# Mutating an antibody Fv against a BON domain protein

The starting design is an antibody Fv that sits against helices, a loop and a strand of a BON domain protein from Thalassoglobus. All structures here are computer models, and every effect on binding is predicted from them rather than measured.

Target: MAVLNLLNSPDKVRQPTKLNSAGQQICKSANAILNRQYVLGIQRLECLWENGKLTITGRVPLYYHKQLAQQLIMDANIGGIKLLVNEIEVC

Starting design: VH: EVQLVQSGAEVKKPGASVKVSCEASGYDIAIRHTNWVRQATGQGPEWMGWMLPLVGFTGYAQKFQGRVTLTGDTSISTAYMELSSLRSEDTAVYYCARFISNTGTRFIRAFGLWGRGTLVTVSS VL: DIVMTQSPSILSASVGDRVTITCRASQTIDDDLAWYQQKPAEAPKLLIYKASTLQSGVPSRFSGSGSGTEFTLTISSLQPDDFGIYYCQQYDSDPLNFGQGTKVEIK

Here is the predicted structure of the unmutated complex.
């Protein structure tokens, strides 16, 4: 079972010259892609980056939204991502 | 209908720069990578880099790092490739290209859409 | 960088022949491989991606196989429109390298 408390880990050594990591830029790009379409159901989704894997999480009201978010990211084909994991919950 | 329309042939002298344009129609270039691939006569294609206009995210092949600049203007649906400090070995056809779309969860970085190519000739 | 090596460099064949082109990667690329056809004065045309998946609109006489480091493109019955140069391309990692090409020409 993977540990889920990594988000606030103080594993960042102070590195003032590394302002935009590849993971940060990839997640920024993914969020920009999702928000570009002005579809409210997908504007609050979150992206998590792990060594070639991008995970999308959050809640949407319709399966259409889950499918749209996935297709937008797959079509953007953001460099550095090998796999998309769609953990969006439809509720 | 989806297509890429490139600017016309260019003749340049060594040391100059060239800027090739690629106008996309039928899709939103802001949210899709535009790739640049060149091909010298009798040789295989050579990937140069990609750019995502929405956020200005770029990736360059190391061979071209420092000489190539990829940009875009989403208001006119156009991507640009600028190559500086030209040499005779930069004589090639330069293509813009876009990755295919798929419905899976694994990314596919194969080029499904290509411009017709722009011949750039570098000679004295 | 991953080096893609094709064989043969030139393949002479007749209409109706079964032809096979081989592509070798210098390290494993799983199935992250595409095949292209290029005719004179044209851009490359995508035939196959994911090693074996046919691109929409490509005739079924084209097929691909392989994974890891060894890949093949097969044309089951060569047609006049199939003469040209074929390239493999890996997309496992940057740079997105192509092979040097295999010219399929009329015998």
């Amino acid at each position: 079972m993977a540990v889920l408390n990594l988000l606030n880990s103080p594993d960042k050594v102070r590195q003032p010259t590394k302002l935009n990591s590849a993971g940060q830029q990839i997640c920024k790009s993914a969020n920009a892609i999702l928000n570009r379409q002005y579809v409210l159901g997908i504007q609050r989704l979150e992206c998590l980056w792990e060594n070639g894997k991008l995970t999308i999480t959050g809640r949407v009201p319709l399966y259409y939204h889950k499918q749209l978010a996935q297709q937008l990211i797959m079509d953007a084909n953001i460099g550095g991502i090998k796999l998309l994991v769609n953990e969006i919950e439809v509720c | 209908e989806v297509q890429l329309v490139q600017s016309g042939a260019e003749v340049k002298k060594p040391g100059a720069s060239v800027k090739v344009s690629c106008e996309a129609s039928g899709y939103d270039i802001a949210i899709r990578h535009t790739n640049w691939v060149r091909q010298a006569t009798g040789q295989g294609p050579e990937w140069m880099g990609w750019m995502l206009p929405l956020v200005g995210f770029t990736g360059y092949a190391q061979k071209f790092q420092g000489r190539v600049t990829l940009t875009g203007d989403t208001s006119i649906s156009t991507a640009y490739m600028e190559l500086s400090s030209l040499r005779s070995e930069d004589t090639a056809v330069y293509y813009c290209a876009r990755f295919i779309s798929n419905t899976g969860t694994r990314f596919i970085r194969a080029f499904g859409l290509w411009g017709r190519g722009t011949l750039v000739t570098v000679s004295s | 960088d991953i080096v893609m090596t094709q064989s043969p460099s030139i393949l002479s064949a007749s209409v109706g022949d079964r032809v096979t082109i081989t592509c070798r990667a210098s390290q494993t690329i799983d199935d992250d491989l595409a095949w292209y056809q290029q005719k004179p004065a044209e851009a490359p045309k995508l035939l196959i991606y994911k090693a074996s998946t046919l691109q929409s609109g490509v005739p079924s006489r084209f097929s691909g196989s392989g994974s890891g480091t060894e890949f093949t493109l097969t044309i089951s019955s060569l047609q006049p429109d199939d003469f040209g140069i074929y390239y493999c391309q890996q997309y496992d990692s940057d740079p997105l390298n192509f092979g040097q090409g295999t010219k399929v020409e009329i015998k």

Numbering runs sequentially along each chain, without an antibody numbering scheme. Heavy-chain I31, L54, V55 and F57 lie along the target helix spanning Q25 to R36, and heavy-chain D28 forms a salt bridge with target R36. Heavy-chain R32, H33, W50, F99 and R109 gather around target D75 to I81, where another helix runs into a loop. Heavy-chain F107 nestles among target I73, M74, N77 and I81 to L84, while light-chain D92 pairs with target K82.

Each variant is made from, and compared with, the best design so far, called the working design.

## Heavy-chain D28W and F99R

What do these mutations do to the modelled interaction?

Result: They are predicted to loosen it greatly. No reliable pose emerges. Losing the charge that pairs with target R36 may matter, as may replacing the ring against target N77 with a charged side chain.

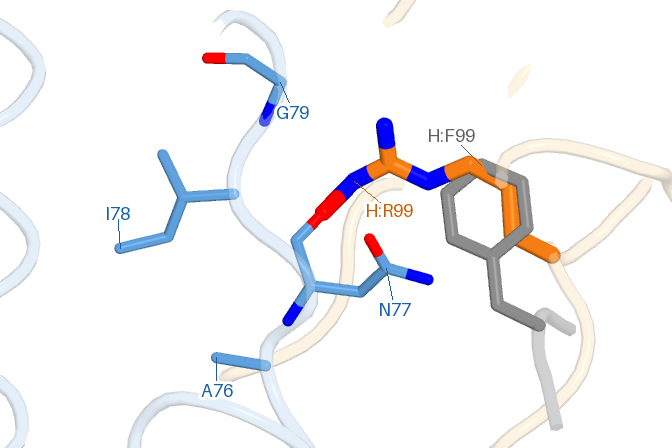
Heavy-chain F99R with target A76 to G79, showing the old side chain in gray, the new in orange and target residues in blue. The close-ups each come from a single predicted structure, whose polar contacts are dashed; the description keeps to bonds found in a majority of the models.

## Heavy-chain F57I and R106K

What does this pair do to predicted binding?

Result: Nothing notable; computed binding holds steady, and the working design stays. Isoleucine only grazes target Q25 and S29, whereas phenylalanine rests against Q25, I26 and I78, so the ring seems dispensable here. Lysine keeps arginine's charge and faint contacts.

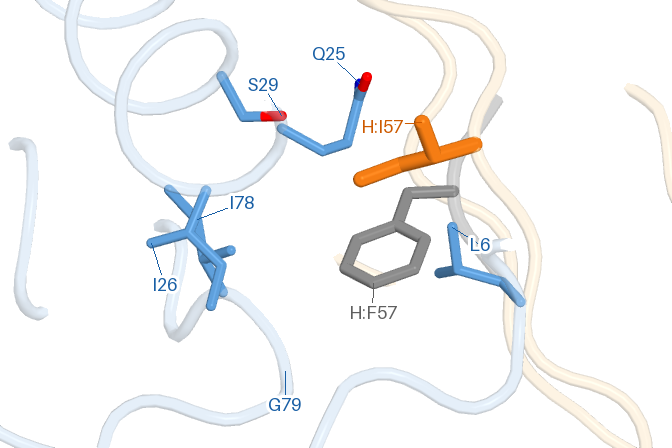
Heavy-chain F57I with target Q25, I26, S29 and I78.

## Heavy-chain L52Y and F107L

Do these mutations hurt predicted binding?

Result: Yes, modelled binding suffers severely, and the Fv's placement becomes uncertain. Leucine may underfill the hydrophobic pocket around target I73, M74 and L84. Tyrosine also adds bulk where heavy-chain L52 only brushes target S29, so either mutation could be responsible.

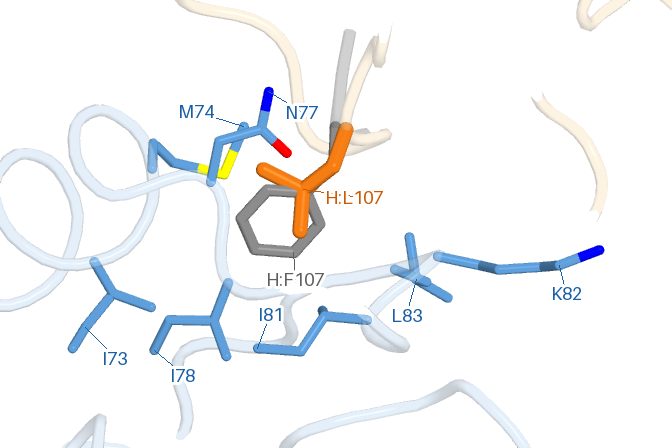
Heavy-chain F107L with target I73, M74, N77 and I81.

## Heavy-chain I100Q

How does this mutation affect the modelled interaction?

Result: It is predicted to tighten it, and the variant becomes the working design. Both side chains only skim target N77. Elsewhere, heavy-chain T105 loses its packing against target L84, and heavy-chain F107 its backbone hydrogen bond with target K82. The contacts do not explain the gain.

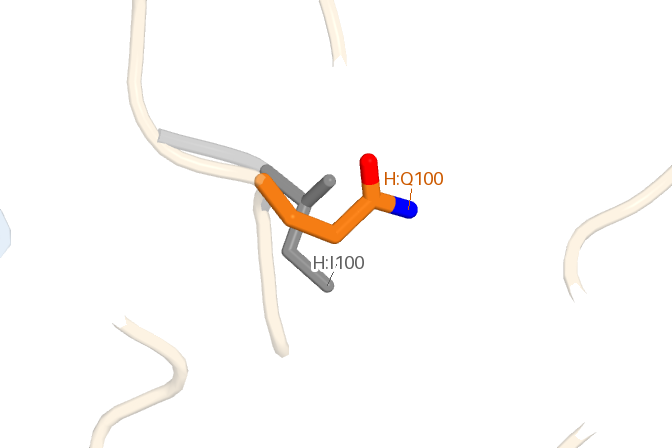
Heavy-chain I100Q, with the old binder overlaid on the new pose and no target residue near enough to draw.

## Heavy-chain H33A and R106E, light-chain P95T

What do these mutations do to predicted binding?

Result: They strengthen computed binding, and all are carried forward. Histidine hydrogen-bonds to the backbone of target A76 and G79 and leans on I78; alanine makes a backbone hydrogen bond with A76. As the pose shifts, heavy-chain W50 and L52 close onto target I78, perhaps using the vacated room, and light-chain D94 gains a salt bridge with target K82. Losses include the salt bridge from heavy-chain R32 to target D75. The glutamate scarcely reaches target M74 and the threonine has no stable contact, but no mutation can be credited alone.

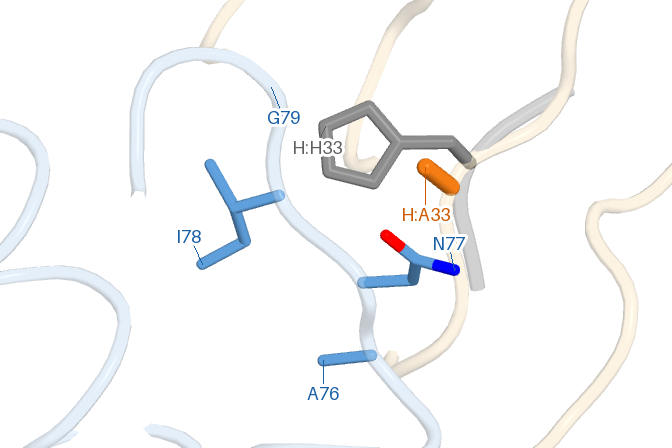
Heavy-chain H33A with target A76 to G79.

## Heavy-chain D28E, L52R and F107M

Does this combination harm predicted binding?

Result: Yes, binding is expected to fall sharply, with no dependable pose. Glutamate preserves the charge facing target R36, but arginine brings charge to a hydrophobic contact with target I78, and flexible methionine replaces the ring against target M74 and L84. Their separate costs are unknown.

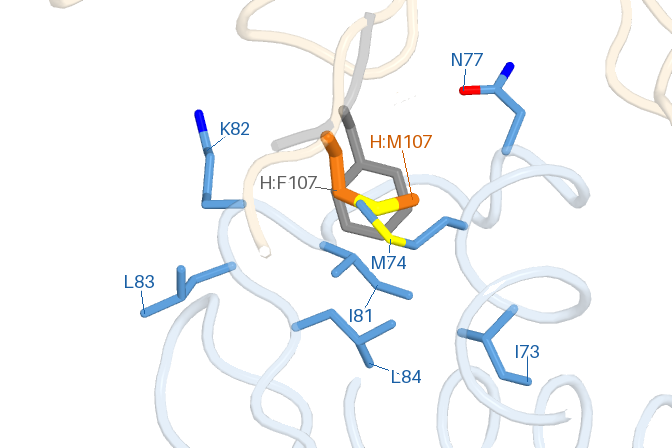
Heavy-chain F107M with target I73, M74, I81 and L84.

## Heavy-chain W50T and R109Q

What does this pair do to the modelled interaction?

Result: It is predicted to loosen it. Tryptophan covers target I78 and G79, while the smaller threonine hardly reaches I78. Glutamine keeps arginine's hydrogen bonds to target N77 and the I81 backbone but drops that to the I78 backbone. The pose shifts, separating heavy-chain D28 from target R36.

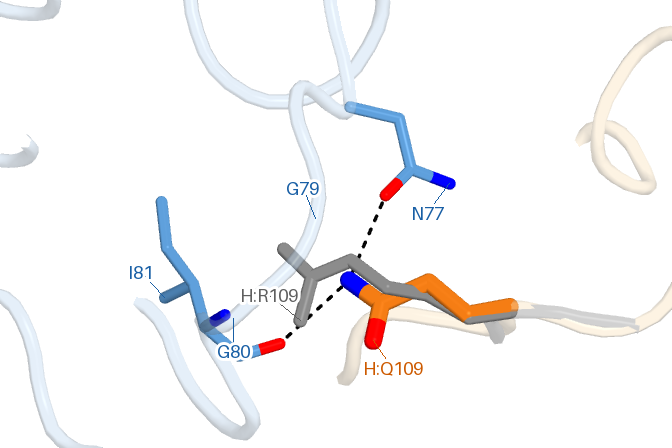
Heavy-chain R109Q with target N77 and G79 to I81, the old binder overlaid on the new pose.

## Heavy-chain D28Q, L52S and R109G

What happens to predicted binding with these mutations?

Result: Modelled binding weakens greatly, and no trustworthy pose is found. The mutations remove the charge facing target R36, a hydrophobic contact with target I78 and the side chain that hydrogen-bonds to the target loop. These losses plausibly add up.

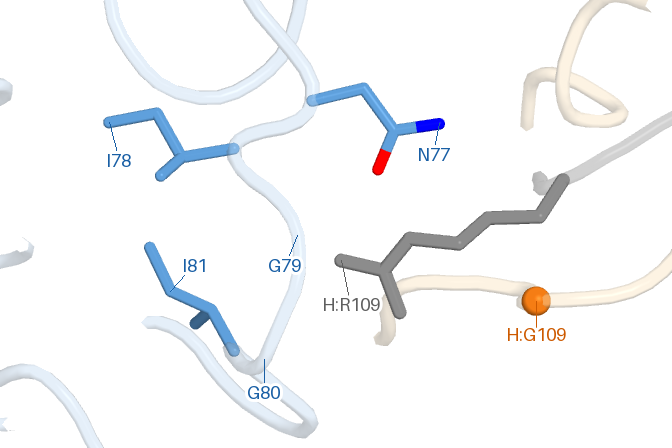
Heavy-chain R109G with target N77 to I81.

## Heavy-chain R32F and F99V, light-chain S93G

Do these mutations hurt predicted binding?

Result: Yes, computed binding is far weaker. The new heavy-chain residues still meet target D75 and N77, respectively, and glycine trades serine's faint contact with target K82 for a backbone hydrogen bond with G80. However, the pose shifts, and heavy-chain D28, I31 and A33 lose their holds on target R36, I33 and A76, which may outweigh the gains.

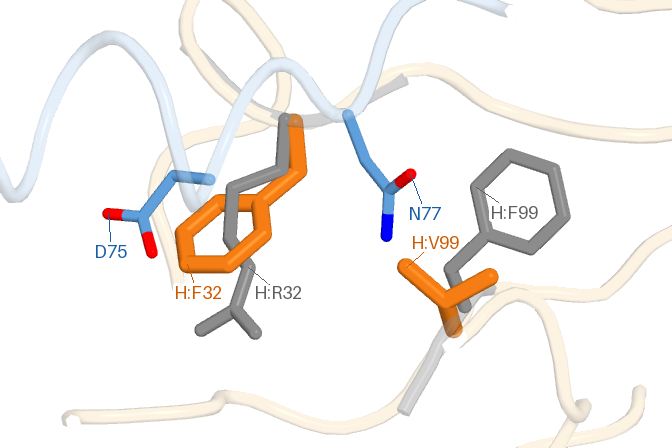
Heavy-chain R32F and F99V with target D75 and N77, the old binder overlaid on the new pose.

## Heavy-chain F99L

How does this mutation change the modelled interaction?

Result: It is expected to loosen it. Phenylalanine lies against target N77, whereas leucine meets target D75 in a different pose. The flat ring may help seat the Fv on the loop in a way that a branched side chain cannot.

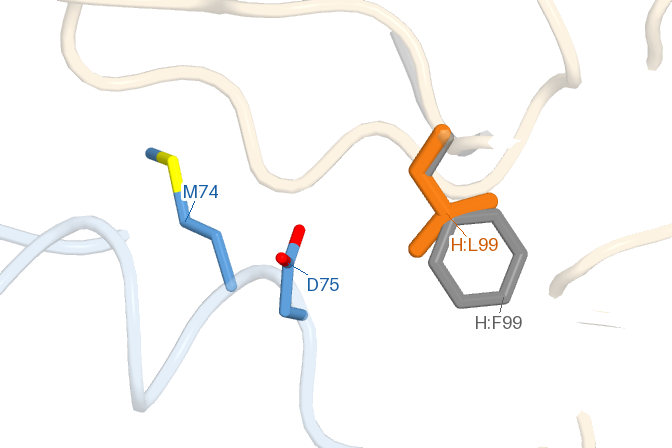
Heavy-chain F99L with target M74 and D75, the old binder overlaid on the new pose.

## Heavy-chain D28G, F57L and T103P

What does this combination do to predicted binding?

Result: It weakens modelled binding. The Fv sits differently, with leucine against target L4 and I33, away from phenylalanine's site at Q25, I26 and I78. Glycine forfeits the salt bridge with target R36, and proline loses threonine's faint contact with target Q70 and Q71. Any of these could contribute.

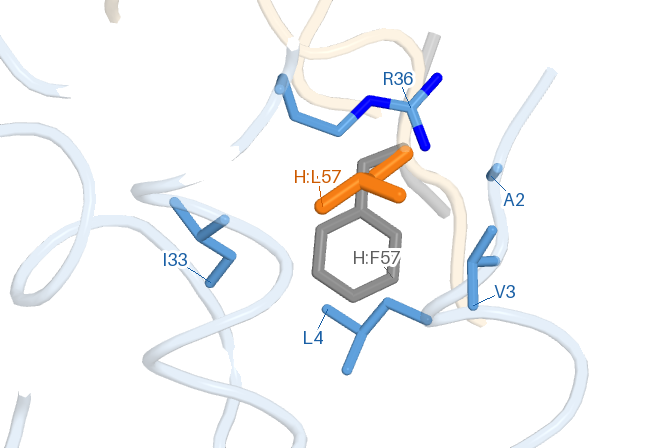
Heavy-chain F57L with target L4, I33 and R36, the old binder overlaid on the new pose.

## Heavy-chain R32K

Does this mutation impair predicted binding?

Result: Yes, computed binding declines. Lysine forms a salt bridge with target D75, which arginine simply rests against. Yet heavy-chain A33 loses its backbone hydrogen bond with target A76, and heavy-chain W50 its packing against target I78. The charge pair apparently fails to compensate.

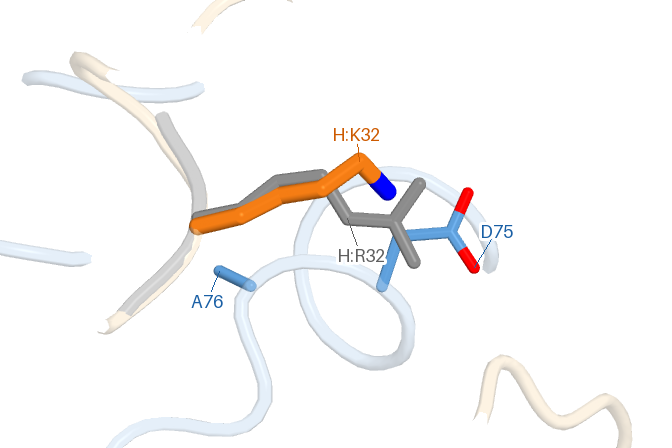
Heavy-chain R32K with target D75 and A76, the old binder overlaid on the new pose.

## Heavy-chain S101Y

What does this mutation do to the modelled interaction?

Result: It is predicted to loosen it. Serine lightly contacts target D75, while tyrosine only grazes target Q71 in a different pose. The large ring may not fit the earlier arrangement.

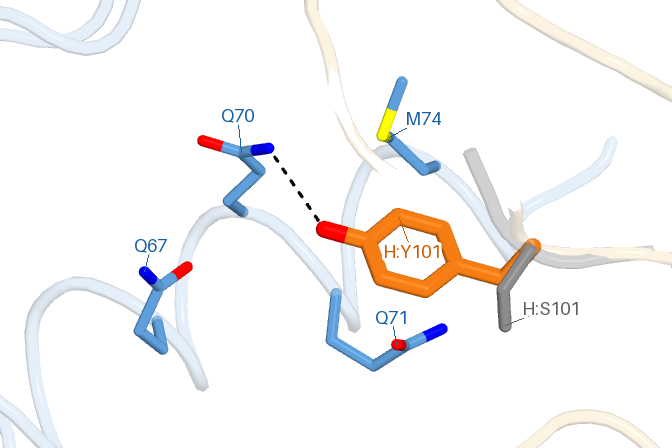
Heavy-chain S101Y with target Q67, Q70, Q71 and M74, the old binder overlaid on the new pose.

## Heavy-chain L54W

How does predicted binding respond to this mutation?

Result: Binding is expected to weaken. Leucine fits against target A32, I33 and R36. Tryptophan lies against target R36 and Q37 and adds hydrogen bonds, but the pose shifts, breaking the contacts of heavy-chain D28, I31 and A33 with target R36, I33 and A76. Its bulk probably displaces the neighbouring binder loop.

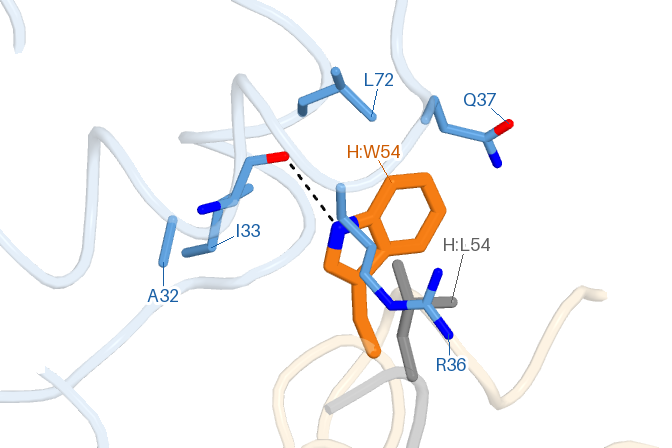
Heavy-chain L54W with target A32, I33, R36 and Q37, the old binder overlaid on the new pose.

## Heavy-chain P53L and Q100I

Does this pair hurt predicted binding?

Result: No, it helps modelled binding, and this variant becomes the working design. Heavy-chain position 53 has no stable target contact before or after, and position 100 still just skims target N77. Elsewhere, heavy-chain L52 gains packing against target I33, heavy-chain F107 meets target K82, and heavy-chain T105 regains its backbone hydrogen bond with target L84. Replacing proline may relax its loop, but that effect is not isolated. Since Q100I reverses an earlier gain, isoleucine itself need not be an advantage.

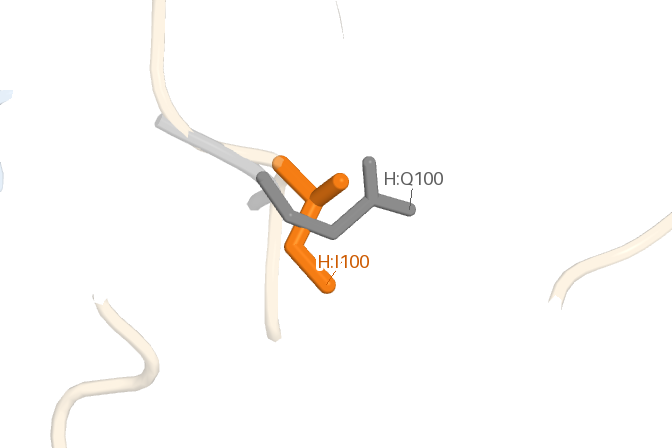
Heavy-chain Q100I, with no target residue near enough to draw.

## Heavy-chain I31A, L52M and F107L

What do these mutations do to the modelled interaction?

Result: They are predicted to loosen it. Alanine and methionine both give up packing against target I33. Leucine keeps phenylalanine's contacts with target M74, N77 and I81 but loses I73 and K82 to L84. Thinner hydrophobic coverage at both sites is a likely cause.

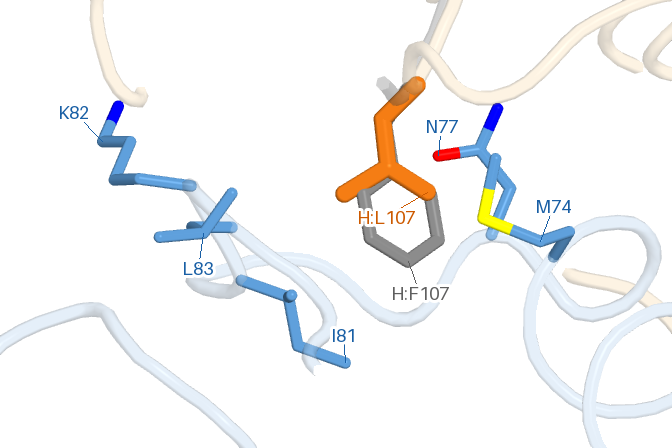
Heavy-chain F107L with target M74, N77 and I81, the old binder overlaid on the new pose.

## The final design and what the target favors

The best design carries heavy-chain H33A, P53L and R106E and light-chain P95T, with heavy-chain position 100 back to isoleucine. It is predicted to bind far better than the start, and its interface is modelled with confidence.

Final design: VH: EVQLVQSGAEVKKPGASVKVSCEASGYDIAIRATNWVRQATGQGPEWMGWMLLLVGFTGYAQKFQGRVTLTGDTSISTAYMELSSLRSEDTAVYYCARFISNTGTEFIRAFGLWGRGTLVTVSS VL: DIVMTQSPSILSASVGDRVTITCRASQTIDDDLAWYQQKPAEAPKLLIYKASTLQSGVPSRFSGSGSGTEFTLTISSLQPDDFGIYYCQQYDSDTLNFGQGTKVEIK

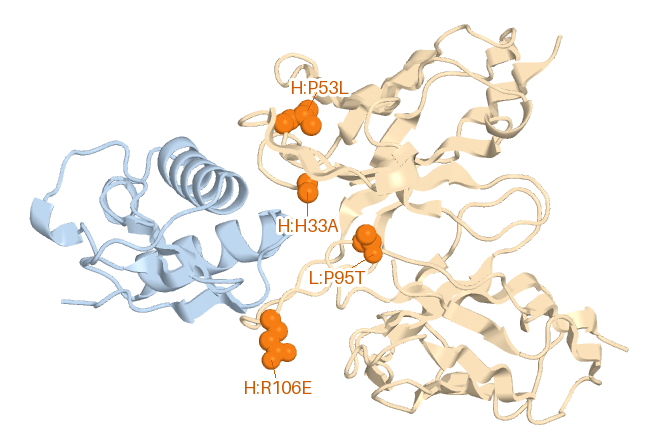
The final complex, with the target pale blue, the binder pale orange and side chains that differ from the start as orange spheres.

Along the target helix bearing I33 and R36, the predictions favor an acidic side chain at heavy-chain 28 and medium-sized hydrophobic ones at heavy-chain 31, 52 and 54. Heavy-chain 57 appears to tolerate isoleucine.

Around target D75 to I81, they favor aromatic rings at heavy-chain 50 and 99, arginine at heavy-chain 32, small residues at heavy-chain 33 and 101, and heavy-chain R109 donating hydrogen bonds to the loop. The pocket between target I73 and L84 appears best served by the ring of heavy-chain F107. The preferences at heavy-chain 32, 54, 99 and 101 rest on single mutations; the others are inferred from combinations.

The predictions argue against adding bulk at heavy-chain 54 or 101, shrinking the aromatic residues at heavy-chain 50, 99 and 107, and putting charge into hydrophobic contacts. They favor keeping the Fv seated across helix, loop and strand over gaining a salt bridge or hydrogen bond at the expense of that fit.